# Tuning a minibinder against a DUF3887 protein

The target is a DUF3887 domain-containing protein from Bacteroidota, possibly one domain of it: MKPVYALFLIVMTCAGVQAQQDILPVLLKMEQAMESGSYRKMLKLTDGAYREEQLENMLQGNLQQFIDELISGYSQPDQTGAYLSVKLSDINKVSLCSVTDKSPGKEVVFRMQLSDGRIVWTVMLFVEDPETRKWGAVGAYG

The starting binder has 66 residues: SKEDEKMIKFVKRQVKIKKVIYPIMLKDAAENGINGLSPEESYKEVLEQKENYYKNAEILLKIFRS

Here is the predicted structure of the unmutated complex.
Amino acid sequence: MKPVYALFLIVMTCAGVQAQQDILPVLLKMEQAMESGSYRKMLKLTDGAYREEQLENMLQGNLQQFIDELISGYSQPDQTGAYLSVKLSDINKVSLCSVTDKSPGKEVVFRMQLSDGRIVWTVMLFVEDPETRKWGAVGAYG
Amino acid sequence: SKEDEKMIKFVKRQVKIKKVIYPIMLKDAAENGINGLSPEESYKEVLEQKENYYKNAEILLKIFRS
Repeated sequence: MKPVYALFLIVMTCAGVQAQQDILPVLLKMEQAMESGSYRKMLKLTDGAYREEQLENMLQGNLQQFIDELISGYSQPDQTGAYLSVKLSDINKVSLCSVTDKSPGKEVVFRMQLSDGRIVWTVMLFVEDPETRKWGAVGAYG
Repeated sequence: SKEDEKMIKFVKRQVKIKKVIYPIMLKDAAENGINGLSPEESYKEVLEQKENYYKNAEILLKIFRS
């Protein structure tokens, strides 16, 4: 009796931990994609429907809109706090800072070191596709 | 990769659609003008939009296939 209940609880706990950890690979890939300056790699990490909208924007010549919608930047608190338009080519280093549950997905904070030495943070939203169970970026929190 | 193939397929599909739509837009621009422009200027503007769209599609396809 006890071994069956203990196994059931262990399986349920591990499944919950596994579900939370499943987003980490996508977040590390997004970190690497931003550091490499590859919007192709970033596109592959976006939600499918969102990605198609951004591909149409790119076909019409609006590449910066894609970057702005995924990467909003905030500077040091003693600045005005104004939103910064961060160009992908300006990013030197990216670090994953936090992952927080935020319905309907997760709110993810990245710390970015820019080529001019400034430190800015972006807050990205990731959602899980209910059919494929894949996590994908759908924008930045502004 | 599988995601690259999906992106290529989408771009090609959008180009197919635009090949039907741009001739209609060019005719309408030439006959009626758009955005307060003369018909001649409207036609030129839509033609440039079409050329840029196809150029952007070729750029994206090269990126996704590399």

The site is helical. It combines the target's hydrophobic L43, L55, M58, L59 and L63 with positive R40, K44 and R51 and negative E52 and E56. Two binder helices face it.

All structures and binding effects here are inferred by computation, not observed. Each candidate mutates the parent sequence, meaning the best design so far.

## I to L at position 63

Does this candidate hold onto the target as well as before?

Result: Yes, about as well, by prediction.

The binder's I63, in helix 2, rests against the target's Y39 and R40, whereas leucine only grazes R40. That packing seems dispensable, and the parent sequence stays.

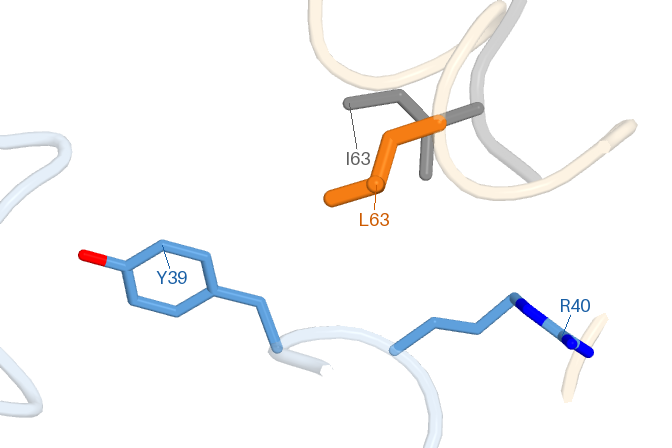
I to L at position 63 near the target's Y39 and R40, with the old side chain gray, the new one orange and target residues blue. Dashes in these pictures mark polar contacts in a single prediction; the text follows the consensus of the predictions, so the two can differ.

## L to W at position 60

Does tryptophan improve recognition of the target?

Result: No, predicted recognition worsens.

The binder's L60, in helix 2, lies against the target's M58 and L59. Tryptophan yields no reliable bound structure, perhaps because its double ring is too bulky. Leucine stays.

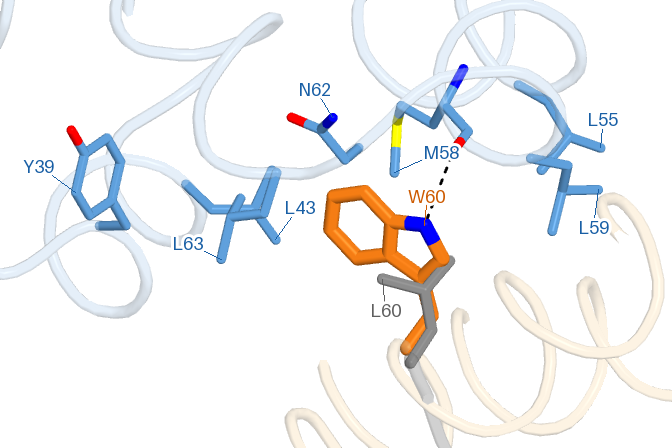
L to W at position 60, with target residues including L55, M58 and L59.

## F to L at position 64

How does this mutation affect binding strength?

Result: Predicted strength increases greatly.

In helix 2, F64 presses on the target's R40, L43 and L55. Leucine only brushes them, but the binder's L60 now reaches L55. Removing the ring may let the helix settle better. This becomes the parent sequence.

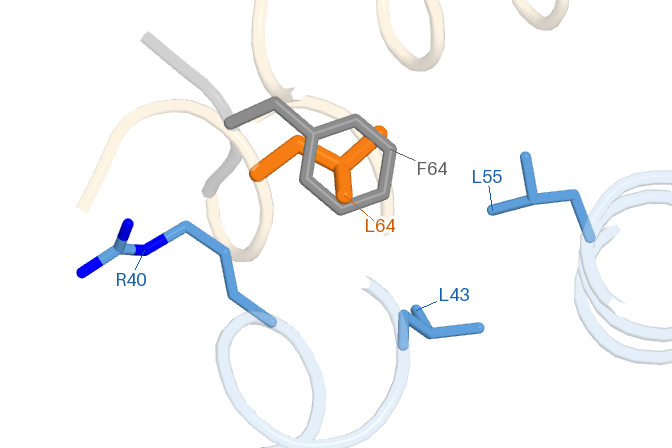
F to L at position 64, beside the target's R40, L43 and L55.

## L to M at position 64

Is this candidate a weaker or stronger partner?

Result: Much weaker, the prediction suggests.

Methionine trades leucine's light contacts for packing on the target's R40, and the binder's L60 loses L55. Being hydrophobic is apparently not enough here, so leucine remains.

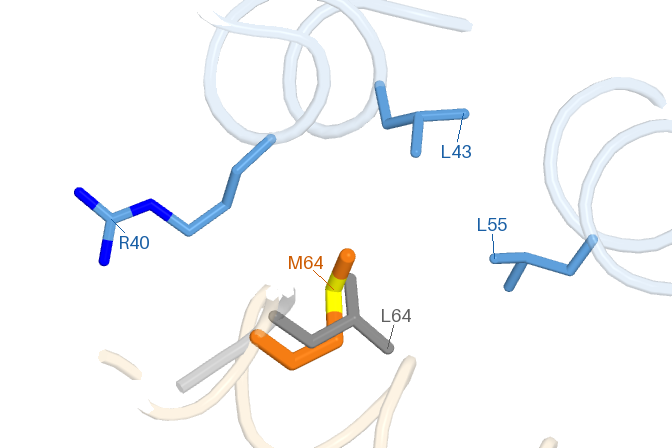
L to M at position 64, beside the target's R40, L43 and L55.

## D to K at position 4

Does lysine enhance affinity over the parent sequence?

Result: No, predicted affinity is sharply diminished.

D4, in the binder's helix 1, forms salt bridges with the target's R40 and K44. Lysine gives no dependable placement, probably because repulsion replaces attraction. Aspartate is kept.

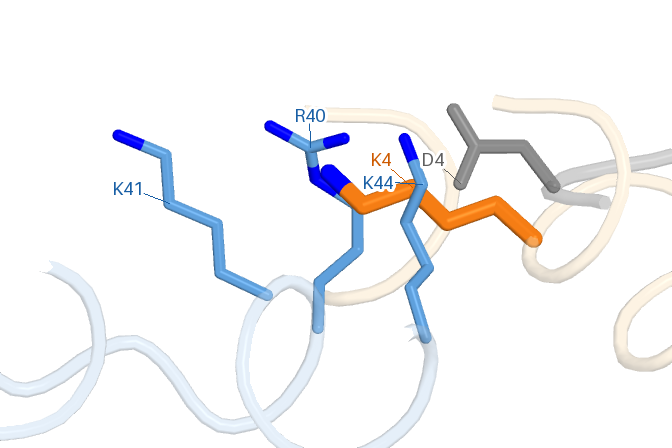
D to K at position 4, overlaid on the earlier pose near the target's R40, K41 and K44.

## E to H at position 3

True or false: would this candidate outperform the parent sequence?

Result: False, it is predicted to bind far less well.

In helix 1, E3 leans on the target's K44 and forms a salt bridge with R51. With histidine, the binder's position is uncertain. A mostly neutral ring presumably cannot replace that charge pairing. Glutamate stays.

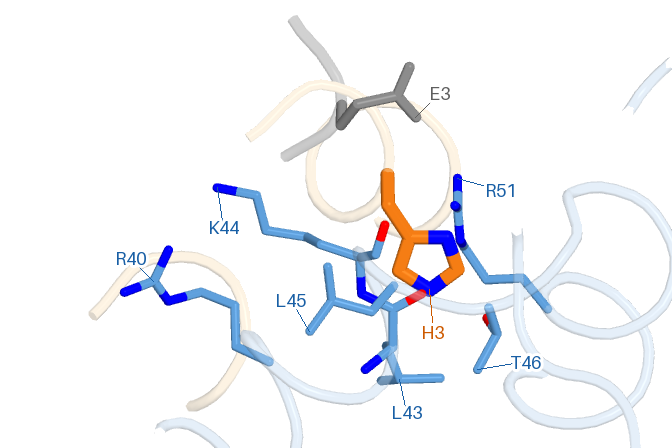
E to H at position 3, overlaid on the earlier pose near target residues including K44 and R51.

## Y to F at position 53

Does this candidate keep its hold on the target?

Result: No, its modelled hold is much poorer.

Y53, in the binder's helix 2, hydrogen-bonds to the target's E56 and packs against E56, L59 and Q60. Phenylalanine lacks only the hydroxyl, yet no trustworthy complex emerges, suggesting that this group matters. Tyrosine stays.

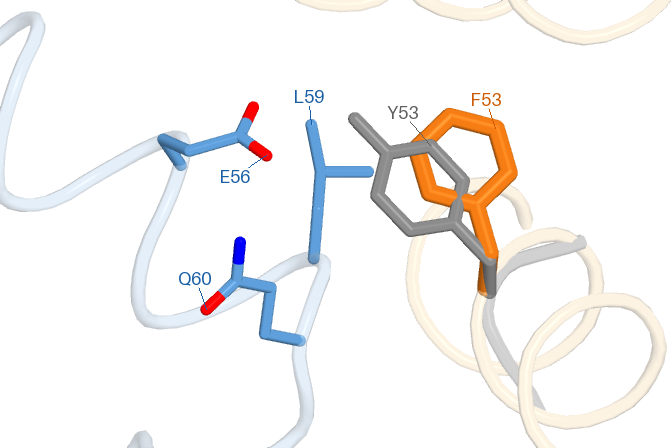
Y to F at position 53, overlaid on the earlier pose near the target's E56, L59 and Q60.

## N to D at position 56

Does aspartate improve recognition?

Result: No, computed recognition worsens greatly.

The binder's N56, in helix 2, rests on the target's L59 and hydrogen-bonds to its backbone. Aspartate leaves the binding arrangement unresolved, plausibly because it cannot donate a hydrogen bond to a backbone carbonyl. Asparagine is retained.

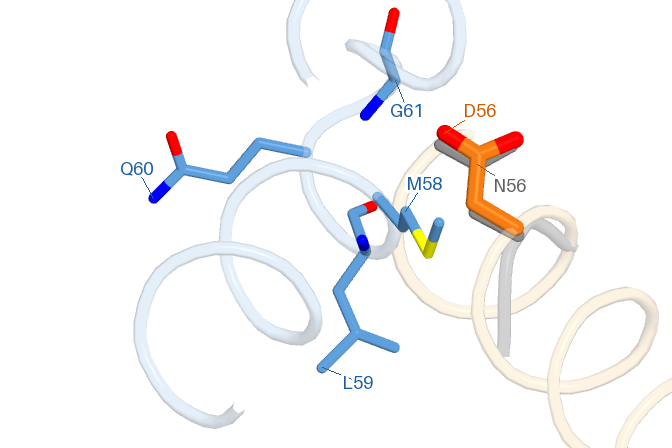
N to D at position 56, overlaid on the earlier pose near the target's M58, L59, Q60 and G61.

## S to D at position 1

What does this mutation do to binding strength?

Result: Predicted strength increases.

At the binder's N-terminal loop, serine hydrogen-bonds to the target's K44. Aspartate makes a salt bridge instead, which likely suits this positive patch better. The mutation joins L64 in the parent sequence.

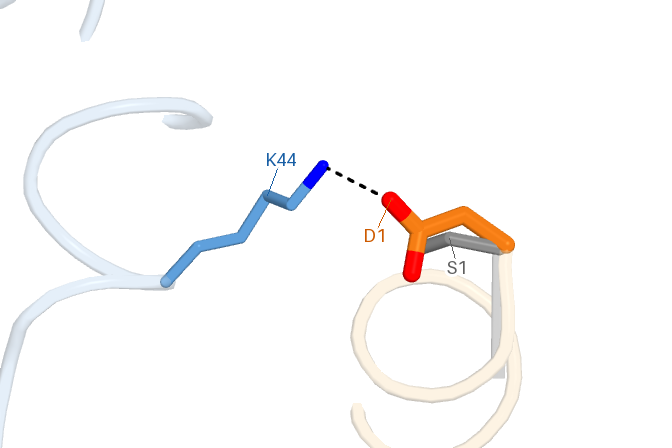
S to D at position 1, beside the target's K44.

## Y to M at position 53

Does methionine make a weaker or stronger partner?

Result: Weaker, according to the model.

Methionine keeps tyrosine's contact with the target's L59 but loses E56 and Q60. The binder's Q14 also loses its hydrogen bond to E56. New packing of binder V11 on target L55 apparently cannot compensate, and tyrosine remains.

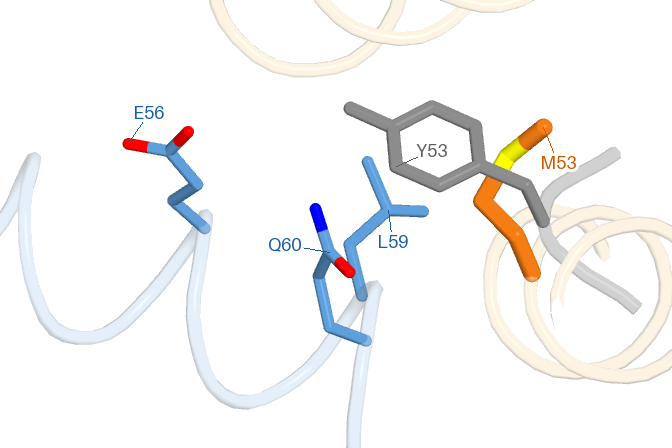
Y to M at position 53, beside the target's E56, L59 and Q60.

## L to V at position 64

Does this candidate show enhanced affinity?

Result: No, computed affinity falls steeply.

Leucine's light contacts give way to a backbone hydrogen bond with the target's R40, and binder I63 loses its packing on target L63. Valine is shorter and less comfortable in helices, and either could contribute. Leucine stays.

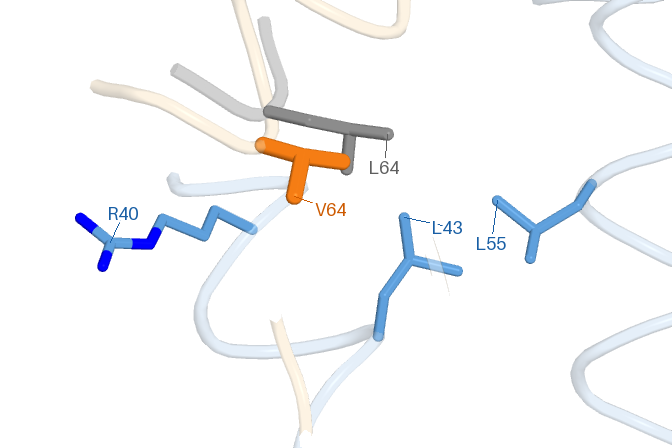
L to V at position 64, beside the target's R40, L43 and L55.

## I to E at position 21

True or false: would glutamate here outperform the parent sequence?

Result: True, it is predicted to bind better.

Neither side chain at this helix 1 position touches the target consistently, so contacts do not explain the gain. An effect on the binder's own fold or charge is possible. E21 enters the parent sequence.

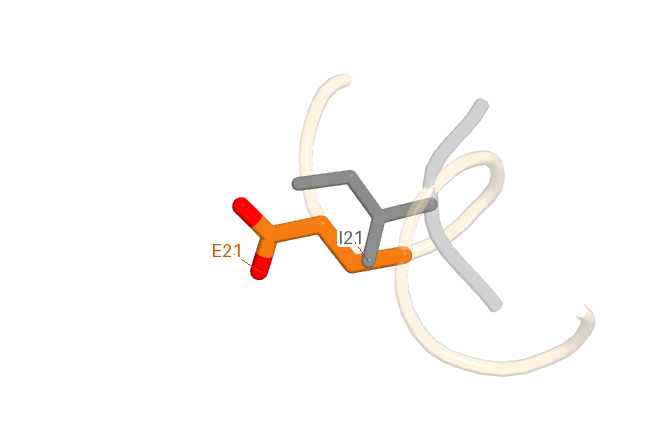
I to E at position 21, with no target residue close enough to be drawn.

## Y to A at position 53

Does this candidate hold on as well as before?

Result: No, its predicted hold is far weaker.

Alanine loses tyrosine's bond to the target's E56 and only skims L59 and Q60. The binder's M7, V11 and Q14 also lose contacts with L43, L59 and E56, respectively. Tyrosine may help seat both helices, and it stays. Contacts do not explain why methionine suffers less than phenylalanine here.

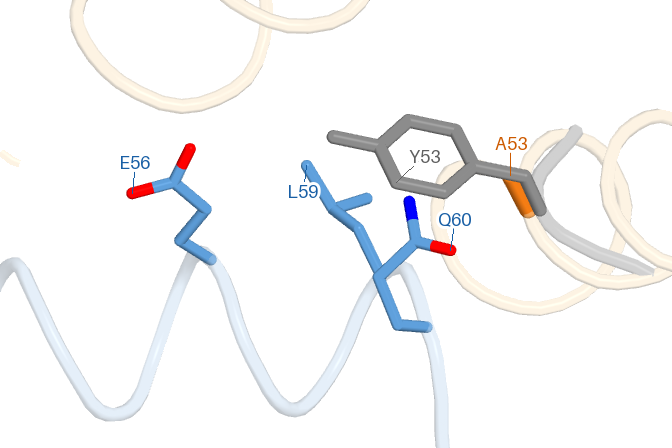
Y to A at position 53, beside the target's E56, L59 and Q60.

## L to Q at position 64

Does glutamine improve recognition?

Result: No, modelled recognition worsens.

Leucine now brushes the target's R40 and L43, and glutamine only R40. The binder's V11 loses L59, N56 loses a hydrogen bond to the G61 backbone, and L60 loses L55. Since hydrophobic methionine and valine fare even worse, shape seems to matter more than polarity. Leucine remains.

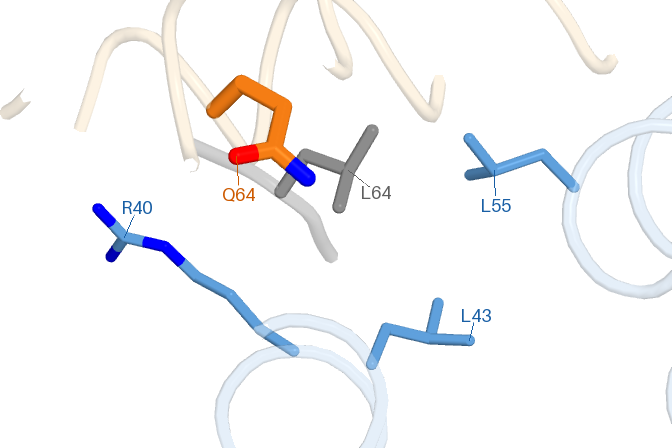
L to Q at position 64, beside the target's R40, L43 and L55.

## L to Y at position 60

What is tyrosine's impact on binding strength?

Result: Predicted strength decreases greatly.

Leucine contacts the target's L55, M58 and L59, but tyrosine keeps only M58. Binder N56 loses G61, and binder I63 trades target L63 for a backbone hydrogen bond to R40. E3 gains a salt bridge to the target's K134. As with tryptophan, the ring may be too large, so leucine stays.

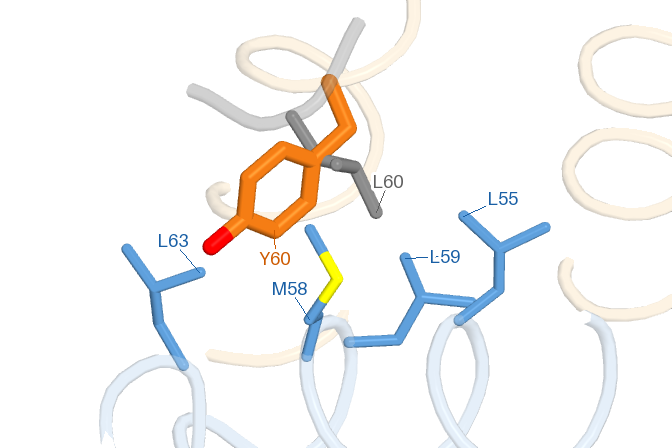
L to Y at position 60, among the target's L55, M58, L59 and L63.

## Q to E at position 14

Is this candidate a weaker or stronger partner?

Result: Apparently neither, as predicted binding is comparable.

In helix 1, glutamate keeps glutamine's packing on the target's L59 but replaces its hydrogen bond to E56 with a like-charge encounter. Binder Y53 also loses E56, and V11 loses L59. New packing of binder F10 on E56 and L64 on L55 may compensate. The tie suggests that tyrosine's hydrogen bond is not its whole value. Glutamine stays.

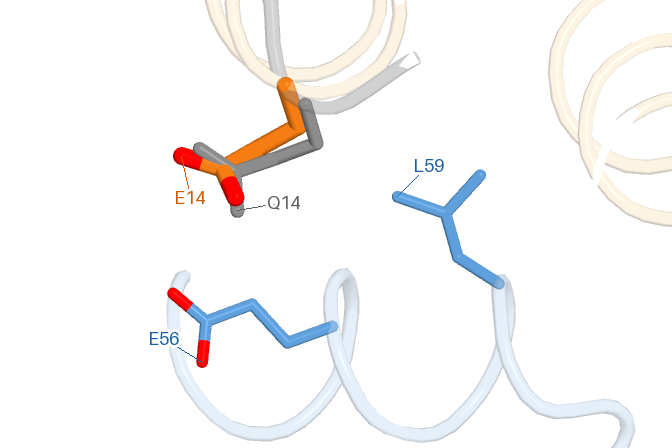
Q to E at position 14, beside the target's E56 and L59.

## The resulting design

The best design carries S to D at position 1, I to E at position 21 and F to L at position 64. It is predicted to bind far better than the start, with a confidently modelled interface.

Its sequence is: DKEDEKMIKFVKRQVKIKKVEYPIMLKDAAENGINGLSPEESYKEVLEQKENYYKNAEILLKILRS

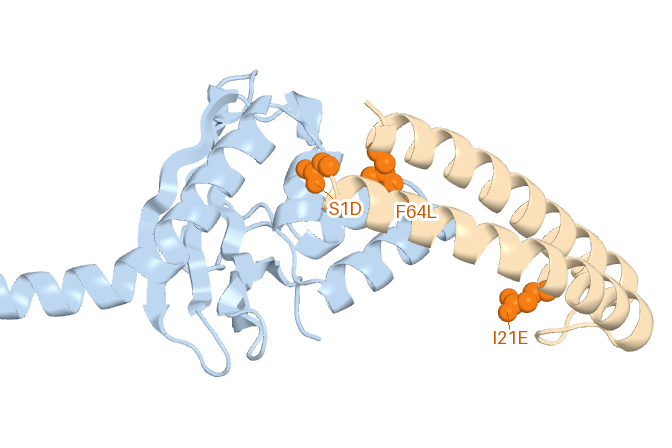
The final complex, with the target pale blue, the binder pale orange and side chains that differ from the start as orange spheres.

## What this target wants

The predictions favor acidic binder residues at positions 1, 3 and 4, facing the target's R40, K44 and R51. Around the target's L55 and L59, they favor hydrophobic packing from the binder's L60, alongside the untested M7, F10 and V11.

They also favor tyrosine at binder position 53, spanning the target's E56, L59 and Q60, and asparagine at 56, bonding to the target backbone. Leucine is preferred at 64 despite its light touch, and glutamate at 21 for unclear reasons. Positions 14 and 63 each tolerate the one close substitution tried.

By these predictions, avoid losing the acids at 3 and 4, replacing Y53, putting aspartate at 56, or placing aromatic rings at 60 and 64.